# Side-chain swaps in a minibinder for a Sigma-70 family sigma factor

A binder for this site has to cover nonpolar side chains that lie among charged and polar ones. Burying leucine, isoleucine and aromatic rings is generally favorable, but burying a neighboring aspartate or arginine without a partner is costly. The target is a Sigma-70 family RNA polymerase sigma factor from Propionibacteriales, possibly a single domain, and the site is largely helical. All structures and binding effects described here are computed, and none is measured.

Target sequence: MARRRDFSDWATDNSAPLFRRALLLTGDWHRAEDLVQETLAKLYVSWARVDLDRNATGYAMRTLFHVFVSDRRRRPAEVALVDVVPERPEPGRDLDLRLDLAKILAVLSPQERFVVVSRYLDDLSVEEVARMLGRTRSWVRTTSHRALRRIQTAAPSPLTSSLLT

Starting binder, 80 residues: MSFFGPFSEEDIEEIIREFREFKRKHPKGIGVQELFEIMMRYFEKPKKNKGVDDDDDDYDDYLEDFFHLFMKLYKILFLA

Predicted structure:
């Protein structure tokens, strides 16, 4: 029974990781659902061409990124494949944790957000992120450093807090 | 280099103590932003002397180490 993994089975197993990443990137439950649905629609269209041996998850994350950063996106015809977003990830602690982390990232551009999440939460190398984004390693390093400084500047500081009282 | 990045062991102990106190006072609180803010305060705590030739690469490295540690603590304290 050799076969490529069926898209529906893969999507069921991977929709929660995709949604958790989407929630960190968008900072909003509704937008994260839309992002995952559009990502899964695009993956479905290209599923026959995806190399399932090793890197369907990497391809999915790259697709998620391209959907996330696009200003103009035409929705594929329709994707009535499955309800592939968990109907209800536990709405308590896990979702609240992700949304709270997303607030820290909110000052970042879409590309900066993706770089920070990939580099520091997922521990991907500079080389891996560069490949995913079609950018140089130098661009990823520069973008990462700039993003971290923007996060630091936006954080409450002892000096800023003093001035407010 | 160090597992604790830019923090001393004493700073780490104080960060954890403050975070536990926050959770004790606010058991329903989420705490991710609070952990980040506590860690940032200790990261900045000895005010940097402004050396004549501060090396931005060194500072960026320290800030990266801060974020690696923050995300590691996030995973341990919240996602484990």
């Amino acid at each position: 029974m050799a076969r490529r993994r069926d898209f529906s089975d893969w999507a069921t197993d991977n929709s929660a990781p995709l949604f958790r990443r989407a929630l960190l990137l968008t900072g909003d439950w509704h937008r994260a659902e839309d992002l995952v649905q559009e990502t899964l629609a695009k993956l479905y269209v290209s599923w026959a061409r995806v190399d399932l041996d090793r890197n369907a998850t990497g391809y999915a994350m790259r697709t998620l990124f391209h959907v996330f950063v696009s200003d103009r996106r035409r929705r594929p015809a329709e994707v009535a494949l499955v309800d592939v977003v968990p109907e209800r990830p536990e709405p308590g602690r896990d979702l609240d944790l992700r949304l709270d982390l997303a607030k820290i990232l909110a000052v970042l551009s879409p590309q900066e957000r993706f770089v920070v999440v990939s580099r520091y939460l997922d521990d991907l190398s500079v080389e891996e992120v560069a490949r995913m984004l079609g950018r140089t390693r130098s661009w990823v390093r520069t973008t990462s450093h700039r993003a971290l400084r923007r996060i630091q500047t936006a954080a409450p500081s002892p000096l800023t807090s003093s001035l407010l009282t | 280099m160090s597992f604790f990045g830019p923090f001393s062991e004493e700073d780490i102990e104080e960060i954890i103590r403050e975070f536990r106190e926050f959770k004790r006072k606010h058991p329903k609180g989420i705490g991710v932003q609070e952990l980040f803010e506590i860690m940032m305060r200790y990261f900045e705590k000895p005010k940097k002397n402004k050396g004549v030739d501060d090396d931005d690469d060194d500072y960026d490295d320290y800030l990266e180490d801060f974020f690696h540690l923050f995300m590691k603590l996030y995973k341990i304290l919240f996602l484990a």

In each round, a script makes several swaps in the working design, the best binder so far, and the variant is compared with it. Swapped residues always belong to the binder.

## Round 1: Phe67 to Tyr, Phe78 to Glu

Both positions lie in helix 3, where Phe67 packs against target Tyr120, Leu148 and Ile151, and Phe78 against target Leu97. Predicted affinity falls sharply. No reliable pose emerges, so new contacts are unknown. Both swaps bring polar groups to nonpolar surfaces, and either could be responsible.

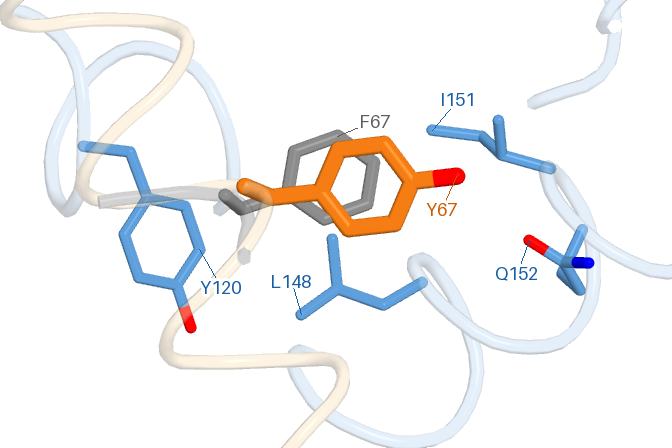
Phe67 to Tyr near target Tyr120, Leu148 and Ile151, with the old side chain gray, the new one orange and target residues blue. Throughout, dashed lines are the polar contacts of just the one model drawn; only those that persist from model to model count as bonds in the text.

## Round 2: Gln33 to Glu, Lys75 to Tyr

Gln33, in helix 2, contacts target Asp100, Lys103 and Ile104, bonding to Asp100 through its backbone. Lys75, in helix 3, forms a salt bridge with target Asp123 and a hydrogen bond to the Leu121 backbone. The variant comes out far behind in the prediction. Its placement is uncertain, but Glu33 might repel Asp100, and tyrosine cannot supply the salt bridge.

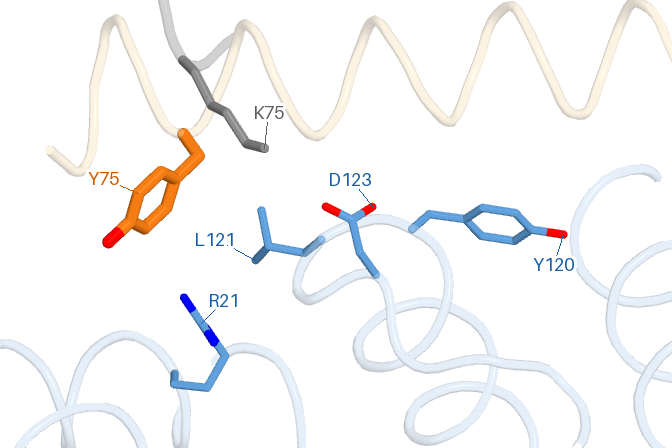
Lys75 to Tyr beside target Tyr120, Leu121 and Asp123.

## Round 3: Glu44 to Tyr, Asp54 to Glu

Glu44, in helix 2, hydrogen-bonds to target Gln152, while the loop residue Asp54 has no lasting target contact. The variant is expected to be a stronger binder and becomes the working design.

Tyr44 packs against Gln152, and Glu54 remains unengaged. Binder Gln33, Met40 and Lys45 add contacts with target Asp100, Ala155 and Gln152, respectively, while Met71 and Tyr74 lose some packing. The ring may help seat helix 2, although neither swap is tested alone.

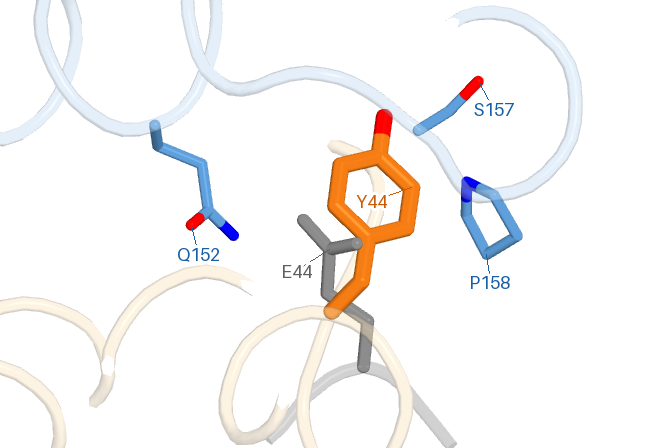
Glu44 to Tyr with target Gln152, Ser157 and Pro158.

## Round 4: Gln33 to Glu, Asp60 to Leu, Leu63 to Ile, Phe70 to Met

Gln33 hydrogen-bonds to target Asp100. In helix 3, Asp60 pairs with target Arg149, Leu63 packs against Leu148, Arg149 and Gln152, and Phe70 covers Leu101 and Ile104. By the score, the variant is greatly inferior. It has no dependable pose. Charge repulsion, a lost salt bridge and reshaped packing are all possible causes.

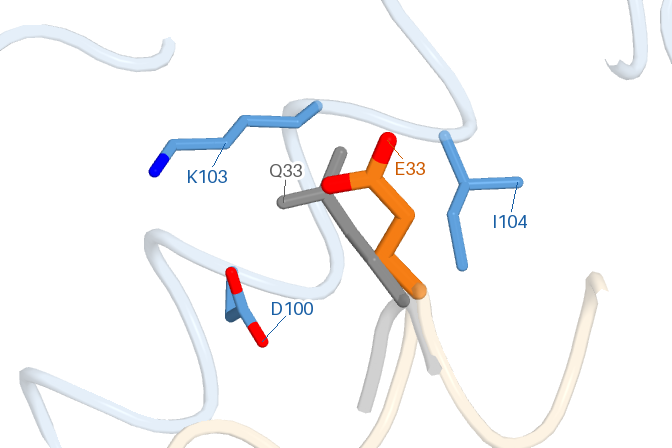
Gln33 to Glu near target Asp100, Lys103 and Ile104, with the variant superimposed on the earlier design's pose.

## Round 5: Phe36 to Glu, Asp56 to Glu, Phe67 to Leu, His68 to Phe

Phe36, in helix 2, rests on target Ile104 and Ile151, and the loop residue Asp56 pairs with target Arg149. Phe67 contacts target Val116, Tyr120, Leu148 and Ile151, and neighboring His68 touches Tyr120. A much weaker binder is expected. The complex cannot be modelled confidently. A carboxylate against two isoleucines is one plausible cause among the four swaps.

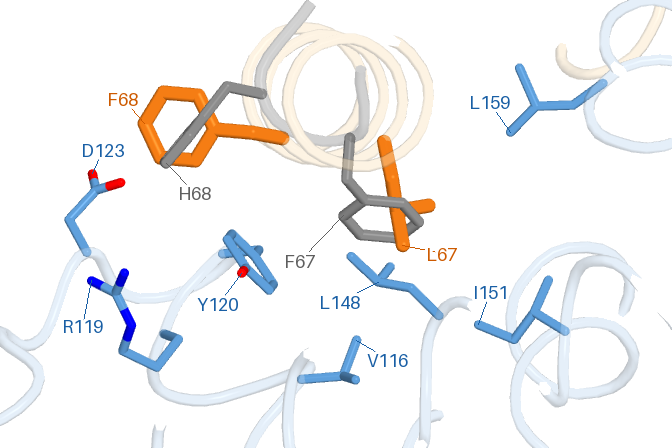
Phe67 to Leu and His68 to Phe among target Val116, Tyr120, Leu148 and Ile151.

## Round 6: Glu37 to Met, Met40 to Asn, Glu64 to Trp, Phe70 to Val

In helix 2, Glu37 grazes target Pro156, and Met40 lies against Gln152 and Ala155. In helix 3, Glu64 hydrogen-bonds to target Tyr120 and touches His145 and Leu148, while Phe70 covers Leu101 and Ile104. Predicted affinity falls steeply. The pose is unresolved, but tryptophan may crowd a polar site while asparagine and valine leave gaps.

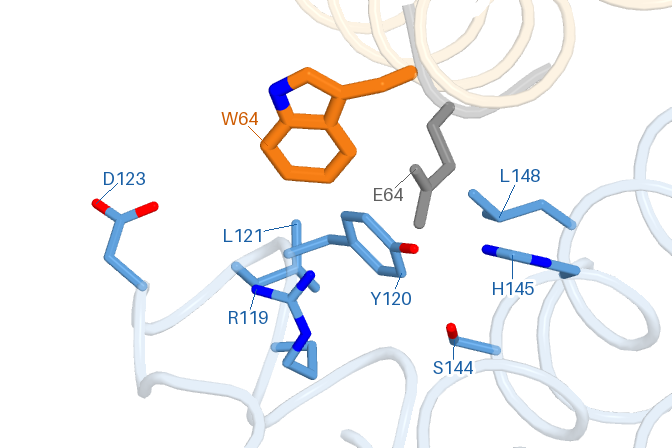
Glu64 to Trp near target Arg119, Tyr120, His145 and Leu148.

## Round 7: Ile30 to Arg, Tyr44 to Arg, Phe67 to Met, Tyr74 to Phe

The loop residue Ile30 touches target Asp96, Leu97 and Asp100, and Tyr44 rests on Gln152. Phe67 sits among target Val116, Tyr120, Leu148 and Ile151, while Tyr74, in helix 3, only brushes Leu97. This variant comes out ahead in the prediction, and all four swaps carry forward.

Arg30 forms a salt bridge with Asp100, and Arg44 hydrogen-bonds to the backbone of target Gln152 and Pro156. Met67 keeps the old contacts except Val116, and Phe74 packs against target Leu97 and Leu101. Binder Glu54 gains a backbone hydrogen bond to target Arg149, while Val32 and Gln33 lose theirs to Asp100. Better charge pairing and removal of a hydroxyl near leucines probably help, but the credit cannot be divided.

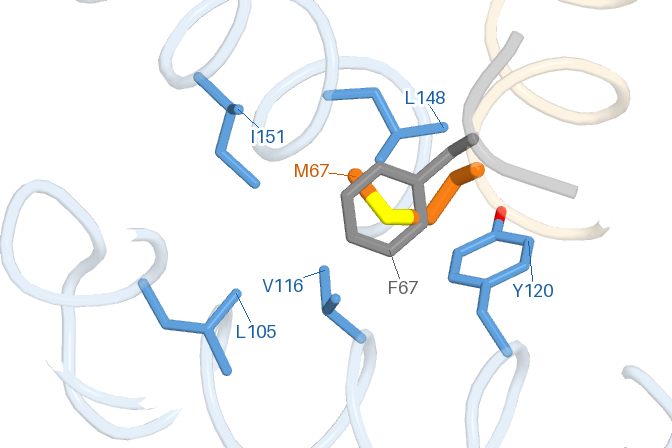
Phe67 to Met among target Val116, Tyr120, Leu148 and Ile151.

## Round 8: Val32 to Ile, Glu64 to Asp

Val32, in helix 2, touches target Asp100. Glu64 pairs with target Arg119, hydrogen-bonds to Tyr120 and packs against His145 and Leu148. The prediction puts the variant far behind.

Ile32 adds contacts with target Leu97 and Leu101. The shorter Asp64 keeps both polar bonds but loses His145 and Leu148, and binder Arg44 loses its backbone partners. Glutamate's extra methylene may matter for packing, or the larger Ile32 may displace helix 2.

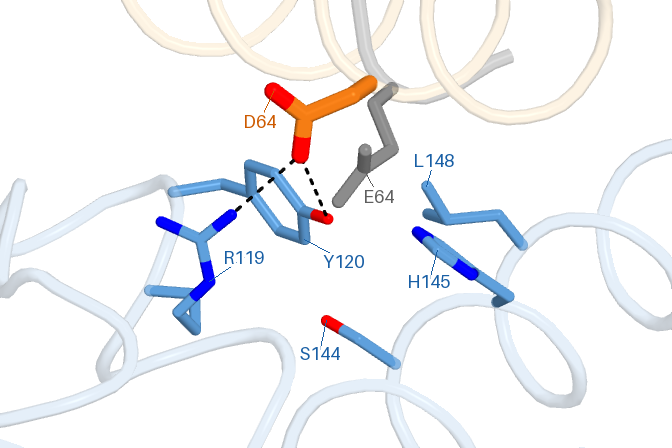
Glu64 to Asp beside target Arg119, Tyr120, His145 and Leu148.

## Round 9: Arg44 to Trp, Lys75 to Met

Arg44 bonds to the target backbone at Gln152 and Pro156, and Lys75 engages the Leu121 backbone and Asp123. Predicted affinity falls. Trp44 and Met75 simply pack against Gln152 and Leu121, respectively, which suggests that nonpolar contact does not repay the lost polar bonds.

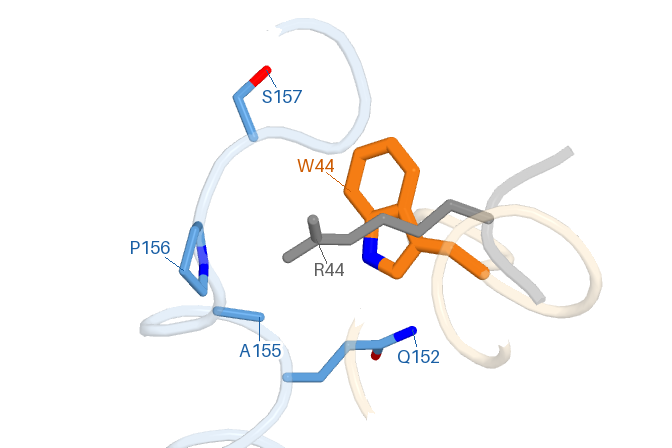
Arg44 to Trp near target Gln152, Ala155 and Pro156.

## Round 10: Arg30 to Gly, Val32 to Met, Glu64 to Asp, Met71 to Phe

Arg30 and Val32 meet target Asp100, and Glu64 spans Arg119, Tyr120, His145 and Leu148. Met71, in helix 3, fits against target Leu101, Tyr120 and Leu121. This combination is expected to be a far weaker binder. No trustworthy pose is found. Glycine removes a salt bridge, and the bulkier Met32 and Phe71 may not fit.

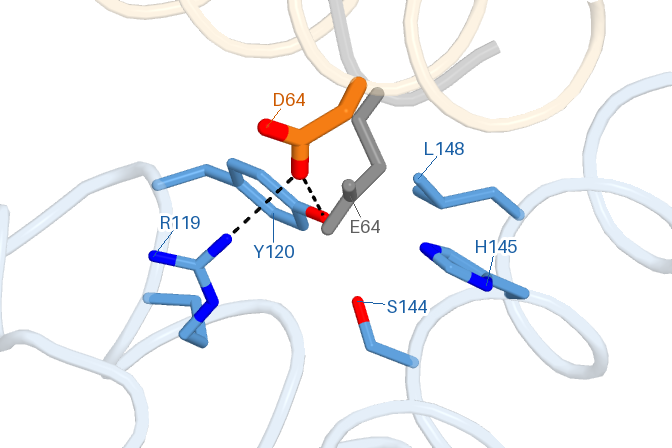
Glu64 to Asp with target Arg119, Tyr120, His145 and Leu148.

## Round 11: Asp56 to Ile, Asp60 to Ser

Asp56 now only skims target Arg149, whereas Asp60 forms a salt bridge with it and packs against His145. The variant is inferior by the score. Ile56 stays marginal, Ser60 scarcely reaches His145, and binder Glu54 loses its bond to Arg149. Leaving that arginine without its salt bridge is the likely cost.

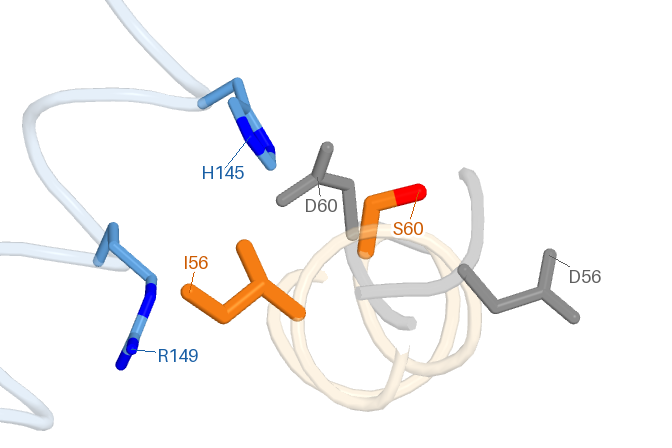
Asp56 to Ile and Asp60 to Ser beside target His145 and Arg149.

## Round 12: Asp60 to Glu, Met71 to Gln

Asp60 pairs with target Arg149, and Met71 covers Leu101, Tyr120 and Leu121. There is a large fall in predicted affinity.

Glu60 touches target His145 but misses the salt bridge despite keeping the charge. Gln71 trades its packing for a hydrogen bond to target Asp123, and binder Arg44 and Glu54 lose their hydrogen bonds. Side-chain length at 60 and nonpolar character at 71 may both matter.

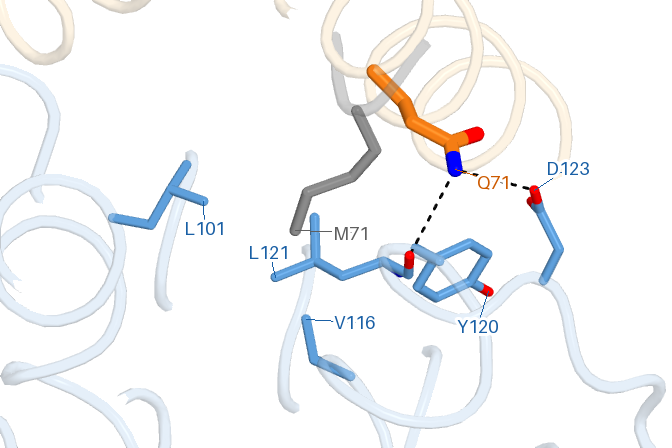
Met71 to Gln among target Leu101, Tyr120, Leu121 and Asp123.

## Round 13: Glu64 to Val, Phe74 to Met

Glu64 bonds to target Arg119 and Tyr120, and Phe74 lies against Leu97 and Leu101. The variant finishes far behind in the prediction. Its binding mode is undetermined. Valine can make neither polar bond, and methionine may cover the leucines less well.

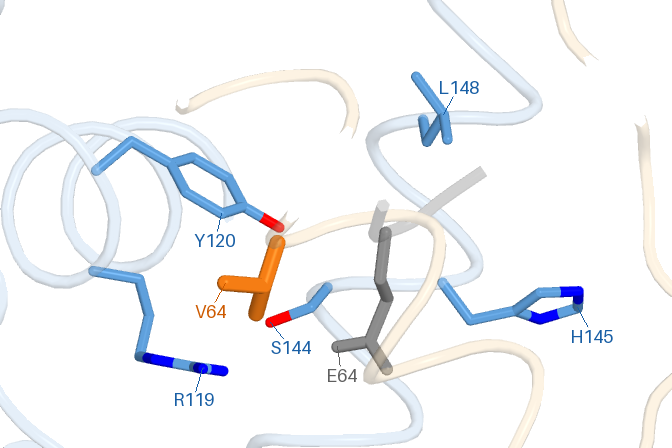
Glu64 to Val near target Arg119, Tyr120, His145 and Leu148.

## Round 14: Phe36 to Leu, Arg44 to Gly

Phe36 spans target Ile104 and Ile151, and Arg44 holds the backbone of Gln152 and Pro156. A weaker binder is expected. Leu36 reaches only Ile104, Gly44 makes little contact with Gln152, and binder Phe70 loses Ile104. Both replacements seem too small to maintain the interface.

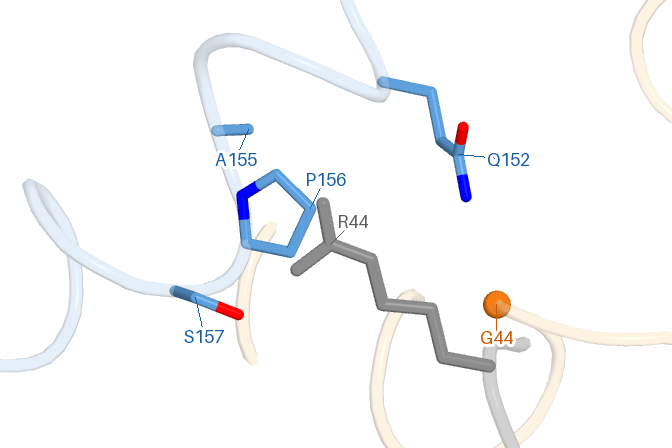
Arg44 to Gly beside target Gln152, Ala155 and Pro156.

## Round 15: Phe36 to Gln, Asp60 to Ile

Phe36 packs against target Ile104 and Ile151, while Asp60 pairs with Arg149. The score marks this variant as far inferior.

Gln36 makes only glancing contacts, Ile60 touches target His145 without a salt bridge, and binder Arg44 loses its hydrogen bonds. Both swaps probably mismatch the surface, placing an amide by isoleucines and a hydrocarbon by an arginine.

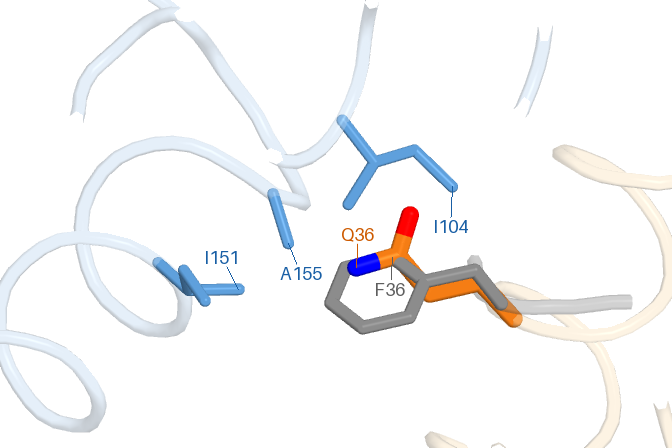
Phe36 to Gln near target Ile104, Ile151 and Ala155.

## Round 16: Arg41 to Lys, Tyr59 to Phe

Arg41, in helix 2, has no persistent target contact. Tyr59, in helix 3, packs against and hydrogen-bonds to target Gln152. Predicted affinity is essentially unchanged, and the working design stays. Phe59 keeps the packing and Lys41 touches target Pro158, so the lost hydrogen bond is either minor or compensated.

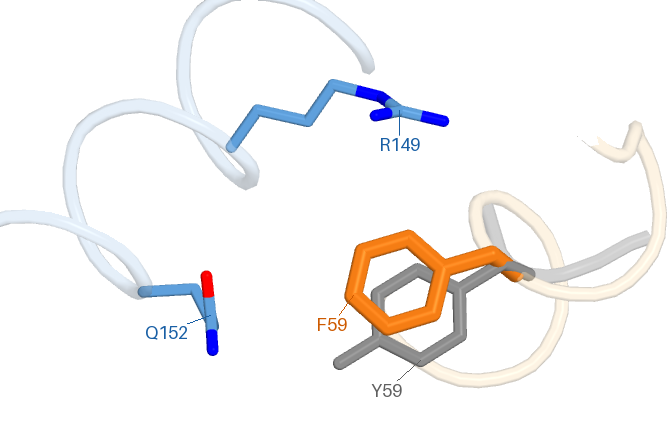
Tyr59 to Phe beside target Arg149 and Gln152.

## Round 17: Tyr59 to Phe, Ala80 to Ser

Tyr59 engages target Gln152, and the terminal Ala80 makes no regular target contact. The variant comes out about level in the prediction and is not adopted. Phe59 now rests on target Arg149, and Ser80 stays unengaged. A second neutral result suggests that the tyrosine hydroxyl is dispensable.

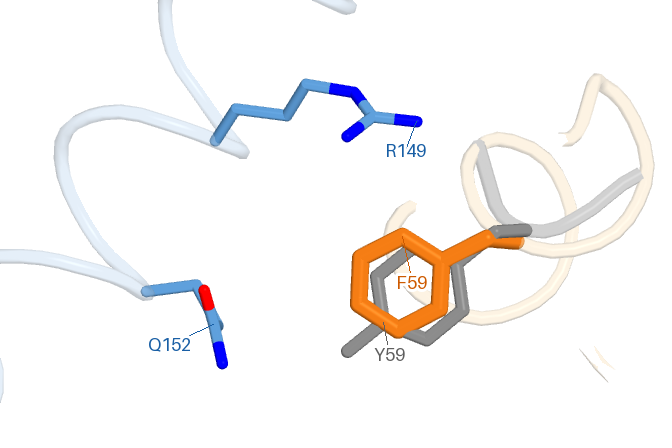
Tyr59 to Phe with target Arg149 and Gln152.

## The final design and what the predictions favor

The best design comes from round 7. Relative to the start, it carries Ile30 to Arg, Glu44 to Arg, Asp54 to Glu, Phe67 to Met and Tyr74 to Phe. Its interface is confidently modelled, and it is expected to be a much stronger binder.

Final sequence: MSFFGPFSEEDIEEIIREFREFKRKHPKGRGVQELFEIMMRYFRKPKKNKGVDEDDDDYDDYLEDFMHLFMKLFKILFLA

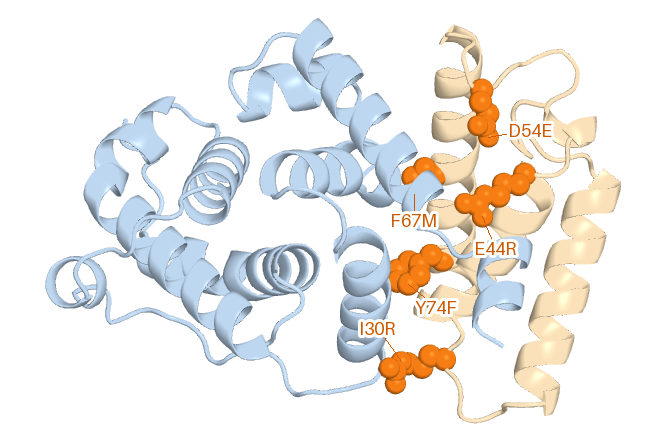
The whole final complex, with the target pale blue, the binder pale orange and side chains that differ from the start as orange spheres.

Because swaps always come in groups, preferences at single positions are inferences. The predictions favor a continuous nonpolar core. Binder Phe36 and Phe70 cover target Ile104, Leu63 and Met67 cover Leu148, Met71 fits against Leu101, Tyr120 and Leu121, and Phe74 and Phe78 cover Leu97. Either tyrosine or phenylalanine serves at binder position 59.

Around that core, they favor complementary charges of suitable length: binder Arg30 for target Asp100, Asp60 for Arg149, Glu64 for Arg119 and Lys75 for Asp123. Binder Arg44 adds hydrogen bonds to the target backbone at Gln152 and Pro156.

The predictions argue against polar replacements in the core, a smaller side chain at binder position 36, an acid at 33 beside target Asp100, and removal of the salt bridges. Even exchanges between aspartate and glutamate at binder positions 60 and 64 appear only in variants expected to bind far more weakly.